The target was GlcNAc-PI de-N-acetylase from Bacillales.

Target sequence: MKEPNKLMVVAHPDDEIFFGGDELIQEKGWKVICISDRNDATRKKEFETVMKEVGAEHEIWNYRDAWTEHVNRHELETDLRRVLAEREYKKIVTHNLKGEYGHPEHKALSEIMDNMVDKNLYMFDFTIKKLLFFDILKRKLEILELYKSQKPAVIELLDLIAIARTVKVK

Starting minibinder sequence: NGWGMSRAEILRNLRILEILRQPARDYIAELRKMNQTSDNKDAIESNQRFIAVVEDSMEILREVLAAQ

Every structure and outcome here came from computation, and none was measured in an assay.

## Variant 1: I16→R and N47→E

When I16→R and N47→E were introduced into the starting design, our first baseline, predicted binding was greatly weakened. The binder's I16, on helix 1, had rested against target residues L131, L158 and D159, while N47, on helix 2, only grazed the target's K138. The variant could not be placed reliably on the target. A charged arginine probably suited those leucines poorly, although we cannot separate the two substitutions.

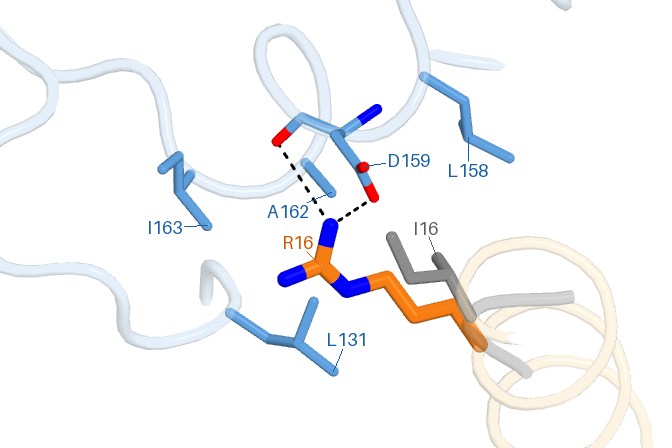
I16→R, with the old side chain in gray, the new one in orange, and target residues including L131, L158 and D159 in blue. The close-ups each come from a single predicted structure, whose polar contacts are dashed; the discussion ignores those that don't recur across predictions.

## Variant 2: R12→F and L17→V

Next came R12→F with L17→V, and this binder was predicted to bind far more weakly than the baseline. On helix 1, R12 had formed a salt bridge with the target's D159, and L17 had leaned on its L158. No dependable binding arrangement emerged afterward. The lost charge, the new aromatic ring or valine's shorter reach could each have contributed.

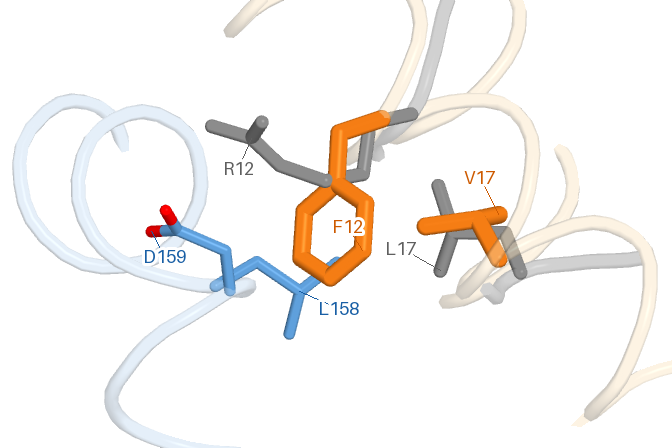
R12→F and L17→V beside target residues L158 and D159.

## Variant 3: F50→R

Against the baseline, F50→R was predicted to make a much poorer binder. The ring of F50, on helix 2, had nestled against the target's F134, K138 and L141, and with arginine there, the binder's placement became uncertain. Lysine has a long hydrocarbon stem, so this patch was largely nonpolar and probably preferred a hydrophobic ring to another positive charge.

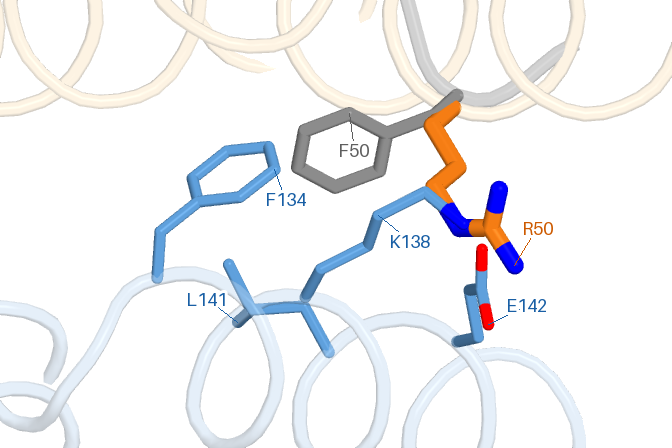
F50→R laid onto the earlier design's pose, with target residues F134, K138, L141 and E142.

## Variant 4: R12→N and Y27→R

With R12→N and Y27→R introduced into helix 1, predicted binding improved. Asparagine gave up the salt bridge to the target's D159 and only brushed that residue, while neither tyrosine nor arginine at binder position 27 touched the target consistently. So the salt bridge was dispensable here, but the contacts did not explain the gain, and neither substitution can take sole credit. Both were carried into the new baseline.

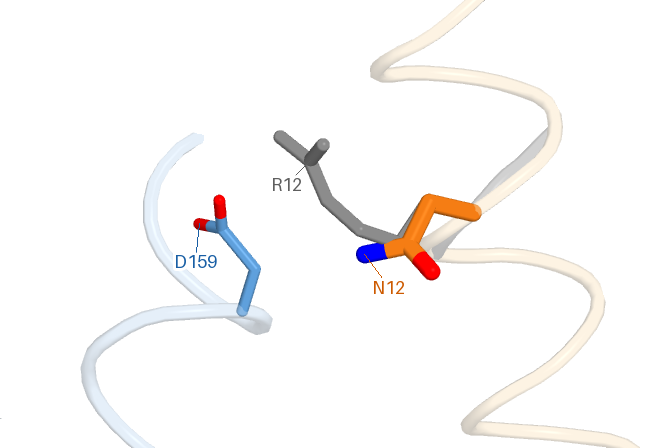
R12→N beside target residue D159.

## Variant 5: I19→M and L20→Q

The variant with I19→M and L20→Q was modelled as binding far more weakly than this new baseline. On helix 1, I19 had scarcely reached the target's L131, whereas L20 had lain against its F134 and L137. The new complex was too uncertain to read. A polar glutamine facing hydrophobic residues seemed the likelier cause, though it was never tried alone.

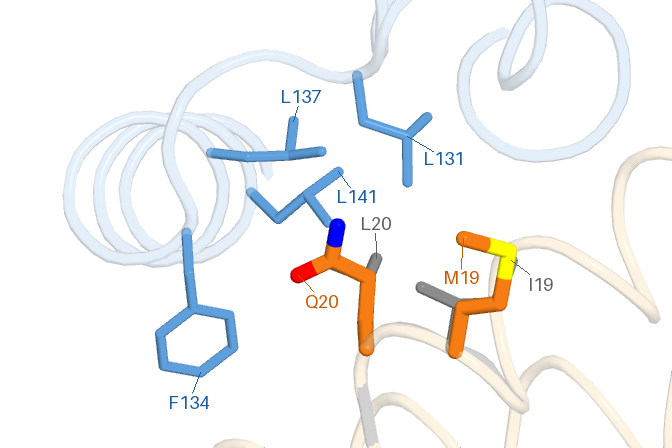
L20→Q and I19→M laid onto the earlier design's pose, with target residues L131, F134, L137 and L141.

## Variant 6: A24→K

Relative to the baseline, A24→K left a far poorer binder in the prediction. This small helix 1 alanine had just skimmed the target's F134, and with lysine the binder found no convincing position. Notice that a light contact did not mean freedom to change. There may have been little room for a long, charged side chain.

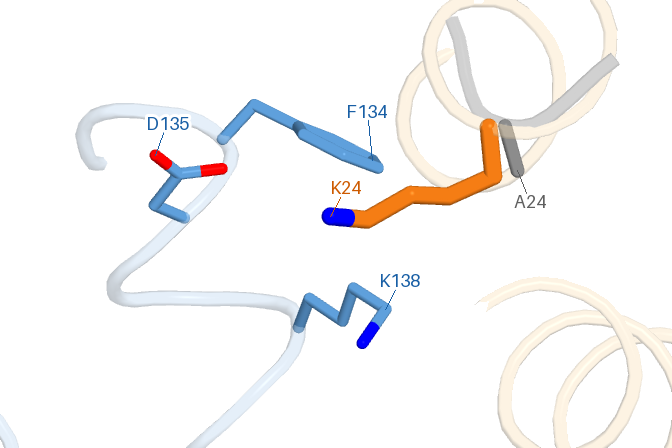
A24→K laid onto the earlier design's pose, with target residues F134, D135 and K138.

## Variant 7: I60→F

When I60→F went into the baseline, computed binding fell sharply. Both the old and new side chains met the target's I155 from helix 2, but over on helix 1, I16 lost touch with the target's L131. The bulkier ring may have altered how the two helices sat on the surface.

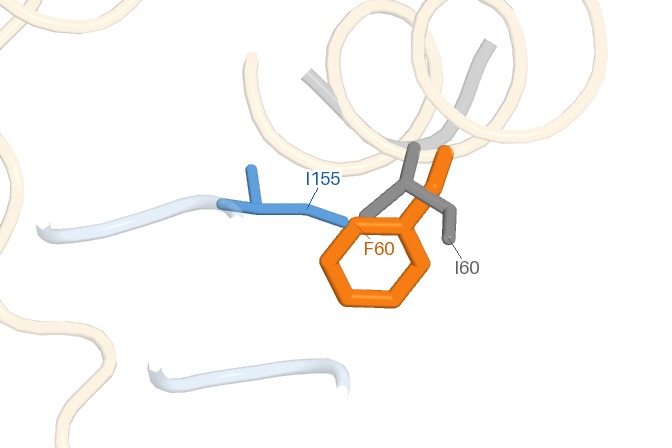
I60→F beside target residue I155.

## Variant 8: L61→N

L61→N was evaluated next, and predicted binding was much weaker than the baseline's. The binder's L61 had also pressed against the target's I155, and the asparagine variant yielded no trustworthy placement. A shorter, polar amide was presumably a poor replacement for leucine in covering that hydrophobic side chain.

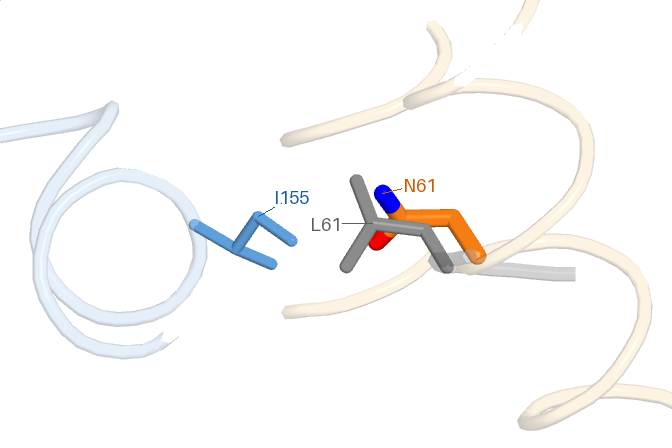
L61→N beside target residue I155.

## Variant 9: S57→I

Against the baseline, S57→I was expected to give a poorer binder. On helix 2, S57 had hydrogen-bonded to the target's K151 and touched its I155. Isoleucine kept only the I155 contact. The binder's D56 gained a salt bridge with K151, while its L20 parted from the target's F134. Apparently the new charge pair did not repay the lost hydrogen bond and packing.

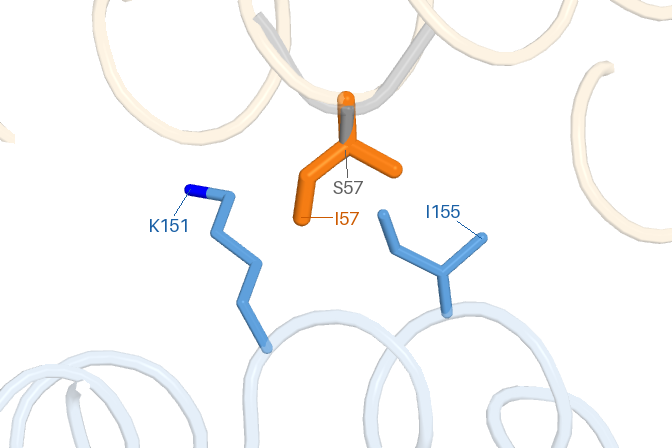
S57→I with target residues K151 and I155.

## Variant 10: M5→V

Introducing M5→V weakened predicted binding. From the loop ahead of helix 1, valine still contacted the target's E156, as methionine had, but the binder's I16 no longer met the target's L131. A short, branched residue may have seated the loop differently, although the local contact offered no explanation.

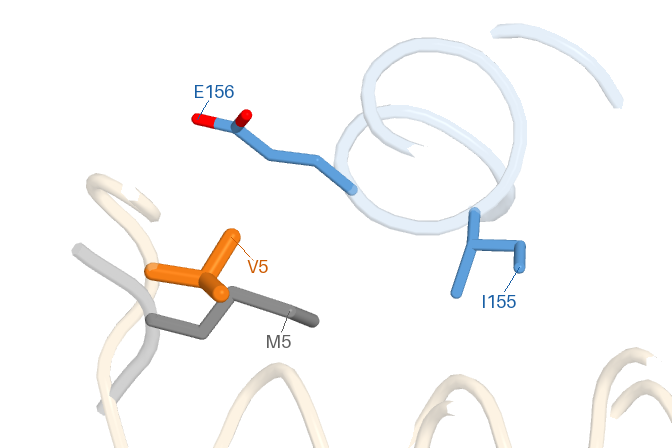
M5→V with target residues I155 and E156.

## Variant 11: I16→V

The binder carrying I16→V was computed to bind far more weakly than the baseline. Isoleucine had spanned the target's L131, L158 and D159, whereas valine reached only L158. These side chains differ by a single carbon, which suggested that this position needed reach as well as hydrophobic character.

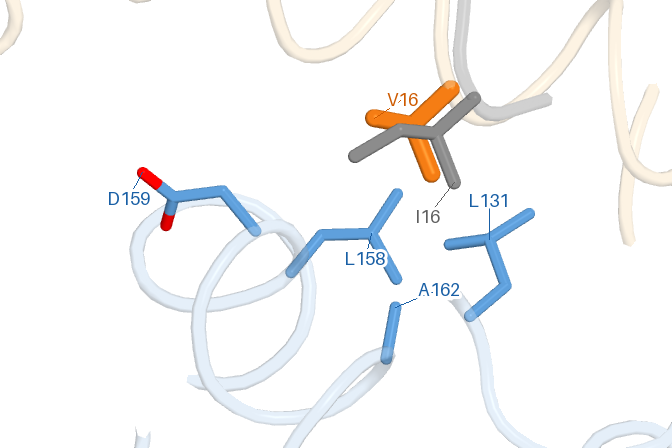
I16→V with target residues L131, L158, D159 and A162.

## Variant 12: F50→Y and D56→Q

Compared with the baseline, F50→Y plus D56→Q was predicted to leave a much poorer binder. Tyrosine stayed against the target's F134 and K138 but lost L141. At binder position 56, glutamine made only glancing contact with the target's K151, just as aspartate had. The contacts pointed toward the tyrosine, though this pair alone could not settle it.

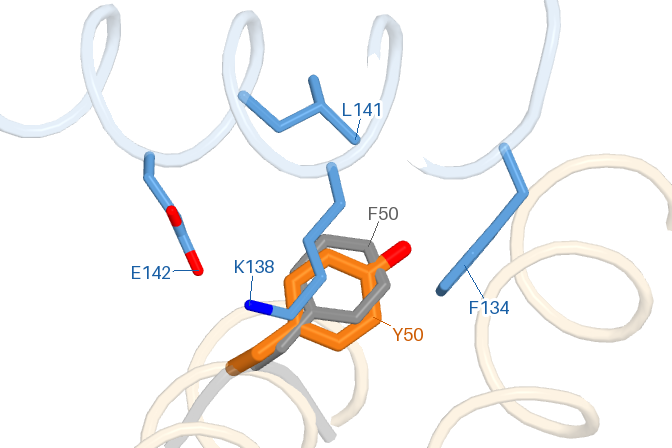
F50→Y with target residues F134, K138, L141 and E142.

## Variant 13: F50→Y

When F50→Y entered the baseline by itself, predicted binding again dropped steeply, so D56→Q was not needed for a large loss. The ring again kept the target's F134 and K138 and lost L141. Elsewhere, the binder's N13 lost its hydrogen bond to the backbone of target D159, and its I16 and L20 separated from target L131 and F134, respectively. As with arginine, a longer side chain with a polar tip seemed to fit this patch badly.

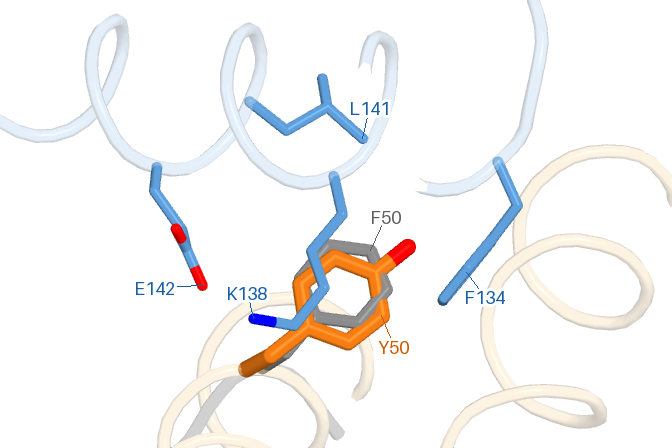
F50→Y among target residues F134, K138, L141 and E142.

## Variant 14: I16→V and A24→L

I16→V was then evaluated with A24→L, and modelled binding was far weaker than the baseline's. The binder's I16 had contacted target L131, L158 and D159, and its A24 had lightly touched target F134. Now no reliable complex was predicted. Valine alone had been costly but still allowed a placement, so leucine may have added crowding.

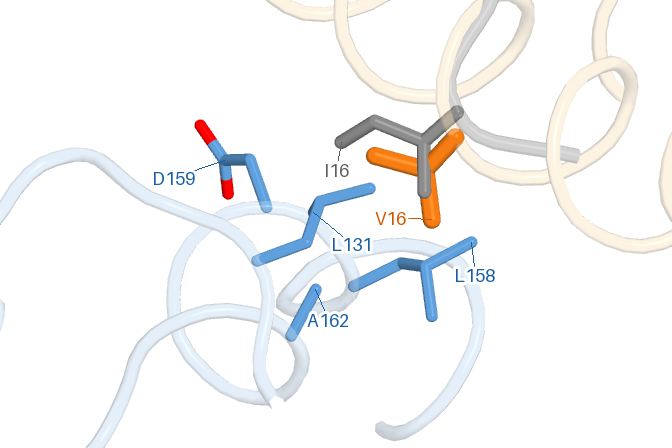
I16→V among target residues L131, L158, D159 and A162.

## Variant 15: L17→A and A24→S

Against the baseline, L17→A with A24→S was predicted to produce a far poorer binder. L17 had rested on the target's L158 and A24 had grazed its F134, but neither replacement held a lasting contact. The binder shifted, its W3 leaving target P152 and I155, and its N13 leaving target L158. Trimming the leucine plausibly removed a hydrophobic support, although the serine may also have mattered.

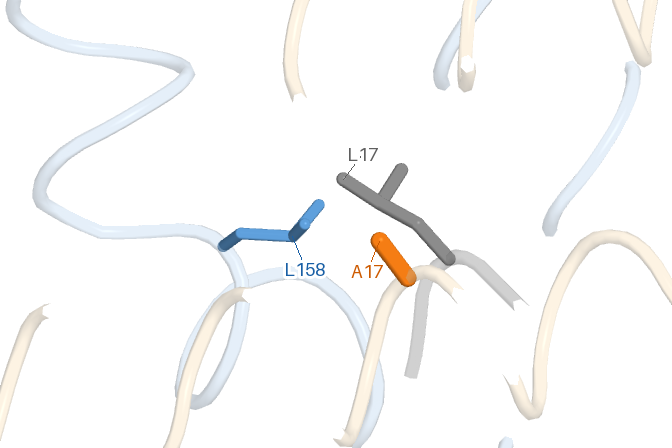
L17→A beside target residue L158.

## Variant 16: G2→L

When G2→L was introduced, predicted binding improved. Glycine in this binder loop had made no consistent contact, whereas leucine settled against the target's P152, I155 and E156, and the binder's W3 gave up P152 and I155. The backbone of binder N1 gained a hydrogen bond to target E156, and binder N13 gained one to that residue's backbone. Leucine probably fitted this partly hydrophobic surface better than the tryptophan had. G2→L joined the baseline.

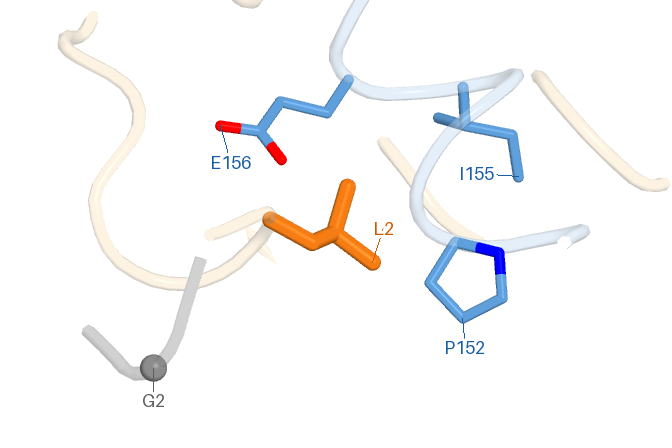
G2→L, with the old binder laid onto the new pose, beside target residues P152, I155 and E156.

## Variant 17: S57→L

With S57→L, the binder was expected to bind more weakly than the updated baseline. Leucine touched the target's K151 and I155 but could not make serine's hydrogen bond. The binder's D56 again formed a salt bridge with K151, while its L2 and N13 lost their contacts with target E156. Both isoleucine and leucine had now fallen short, suggesting that serine's small size, its hydroxyl or both mattered.

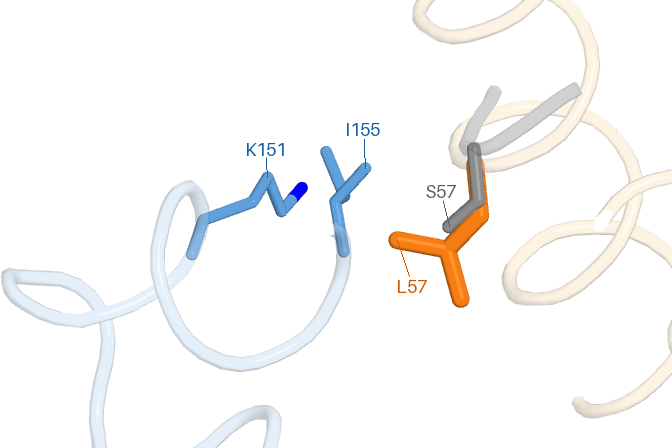
S57→L with target residues K151 and I155.

## Variant 18: P23→Q

Set against the baseline, P23→Q was predicted to make a better binder. Glutamine lay against the target's F134, as proline had. But one turn along helix 1, R27 now reached F134 too and formed a salt bridge with the target's D135. Proline lacks the backbone hydrogen that helps hold a helix together, so replacing it may have let the helix bring R27 into position. P23→Q was kept.

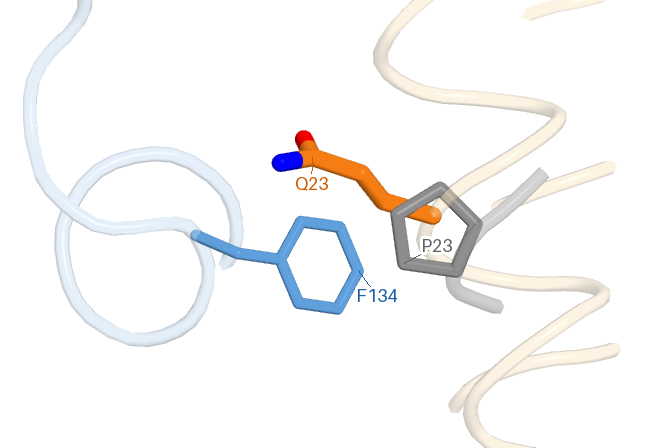
P23→Q beside target residue F134.

## The resulting design and its lessons

Variant 18 was the best overall. It carried G2→L, R12→N, P23→Q and Y27→R, and was predicted to bind far better than the start, with a confidently modelled interface.

Final sequence: NLWGMSRAEILNNLRILEILRQQARDRIAELRKMNQTSDNKDAIESNQRFIAVVEDSMEILREVLAAQ

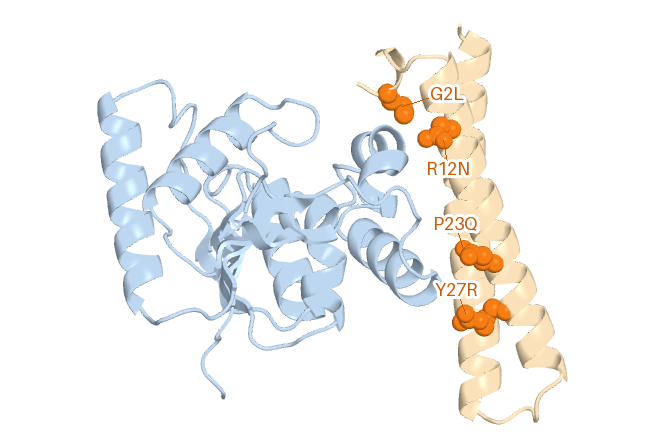
The whole final complex, with the target in pale blue, the binder in pale orange, and side chains that differ from the start as orange spheres.

So what did this target want? Above all, the predictions favored closely fitted hydrophobic side chains. The clearest cases were isoleucine at binder position 16, reaching target L131 and L158; phenylalanine at 50, against target F134, K138 and L141; and the binder's aliphatic I60 and L61 over target I155. Leucines at binder positions 17 and 20 appeared to belong to this group, although they were only changed alongside other residues.

Around that core, the predictions favored leucine at binder position 2, methionine over valine at 5, a small alanine at 24, and serine at 57 for its hydrogen bond to target K151. They also preferred glutamine to proline at 23, with the binder's R27 available to pair with target D135. The binder's N13 and S46 supplied hydrogen bonds to the target's backbone and K138, respectively, but were never varied.

The changes to avoid, according to the predictions, were charged or polar groups in the hydrophobic core, extra bulk at binder positions 24, 57 and 60, and shorter side chains at 16 and probably 17. Even one carbon fewer at 16, or one added hydroxyl at 50, carried a large predicted cost.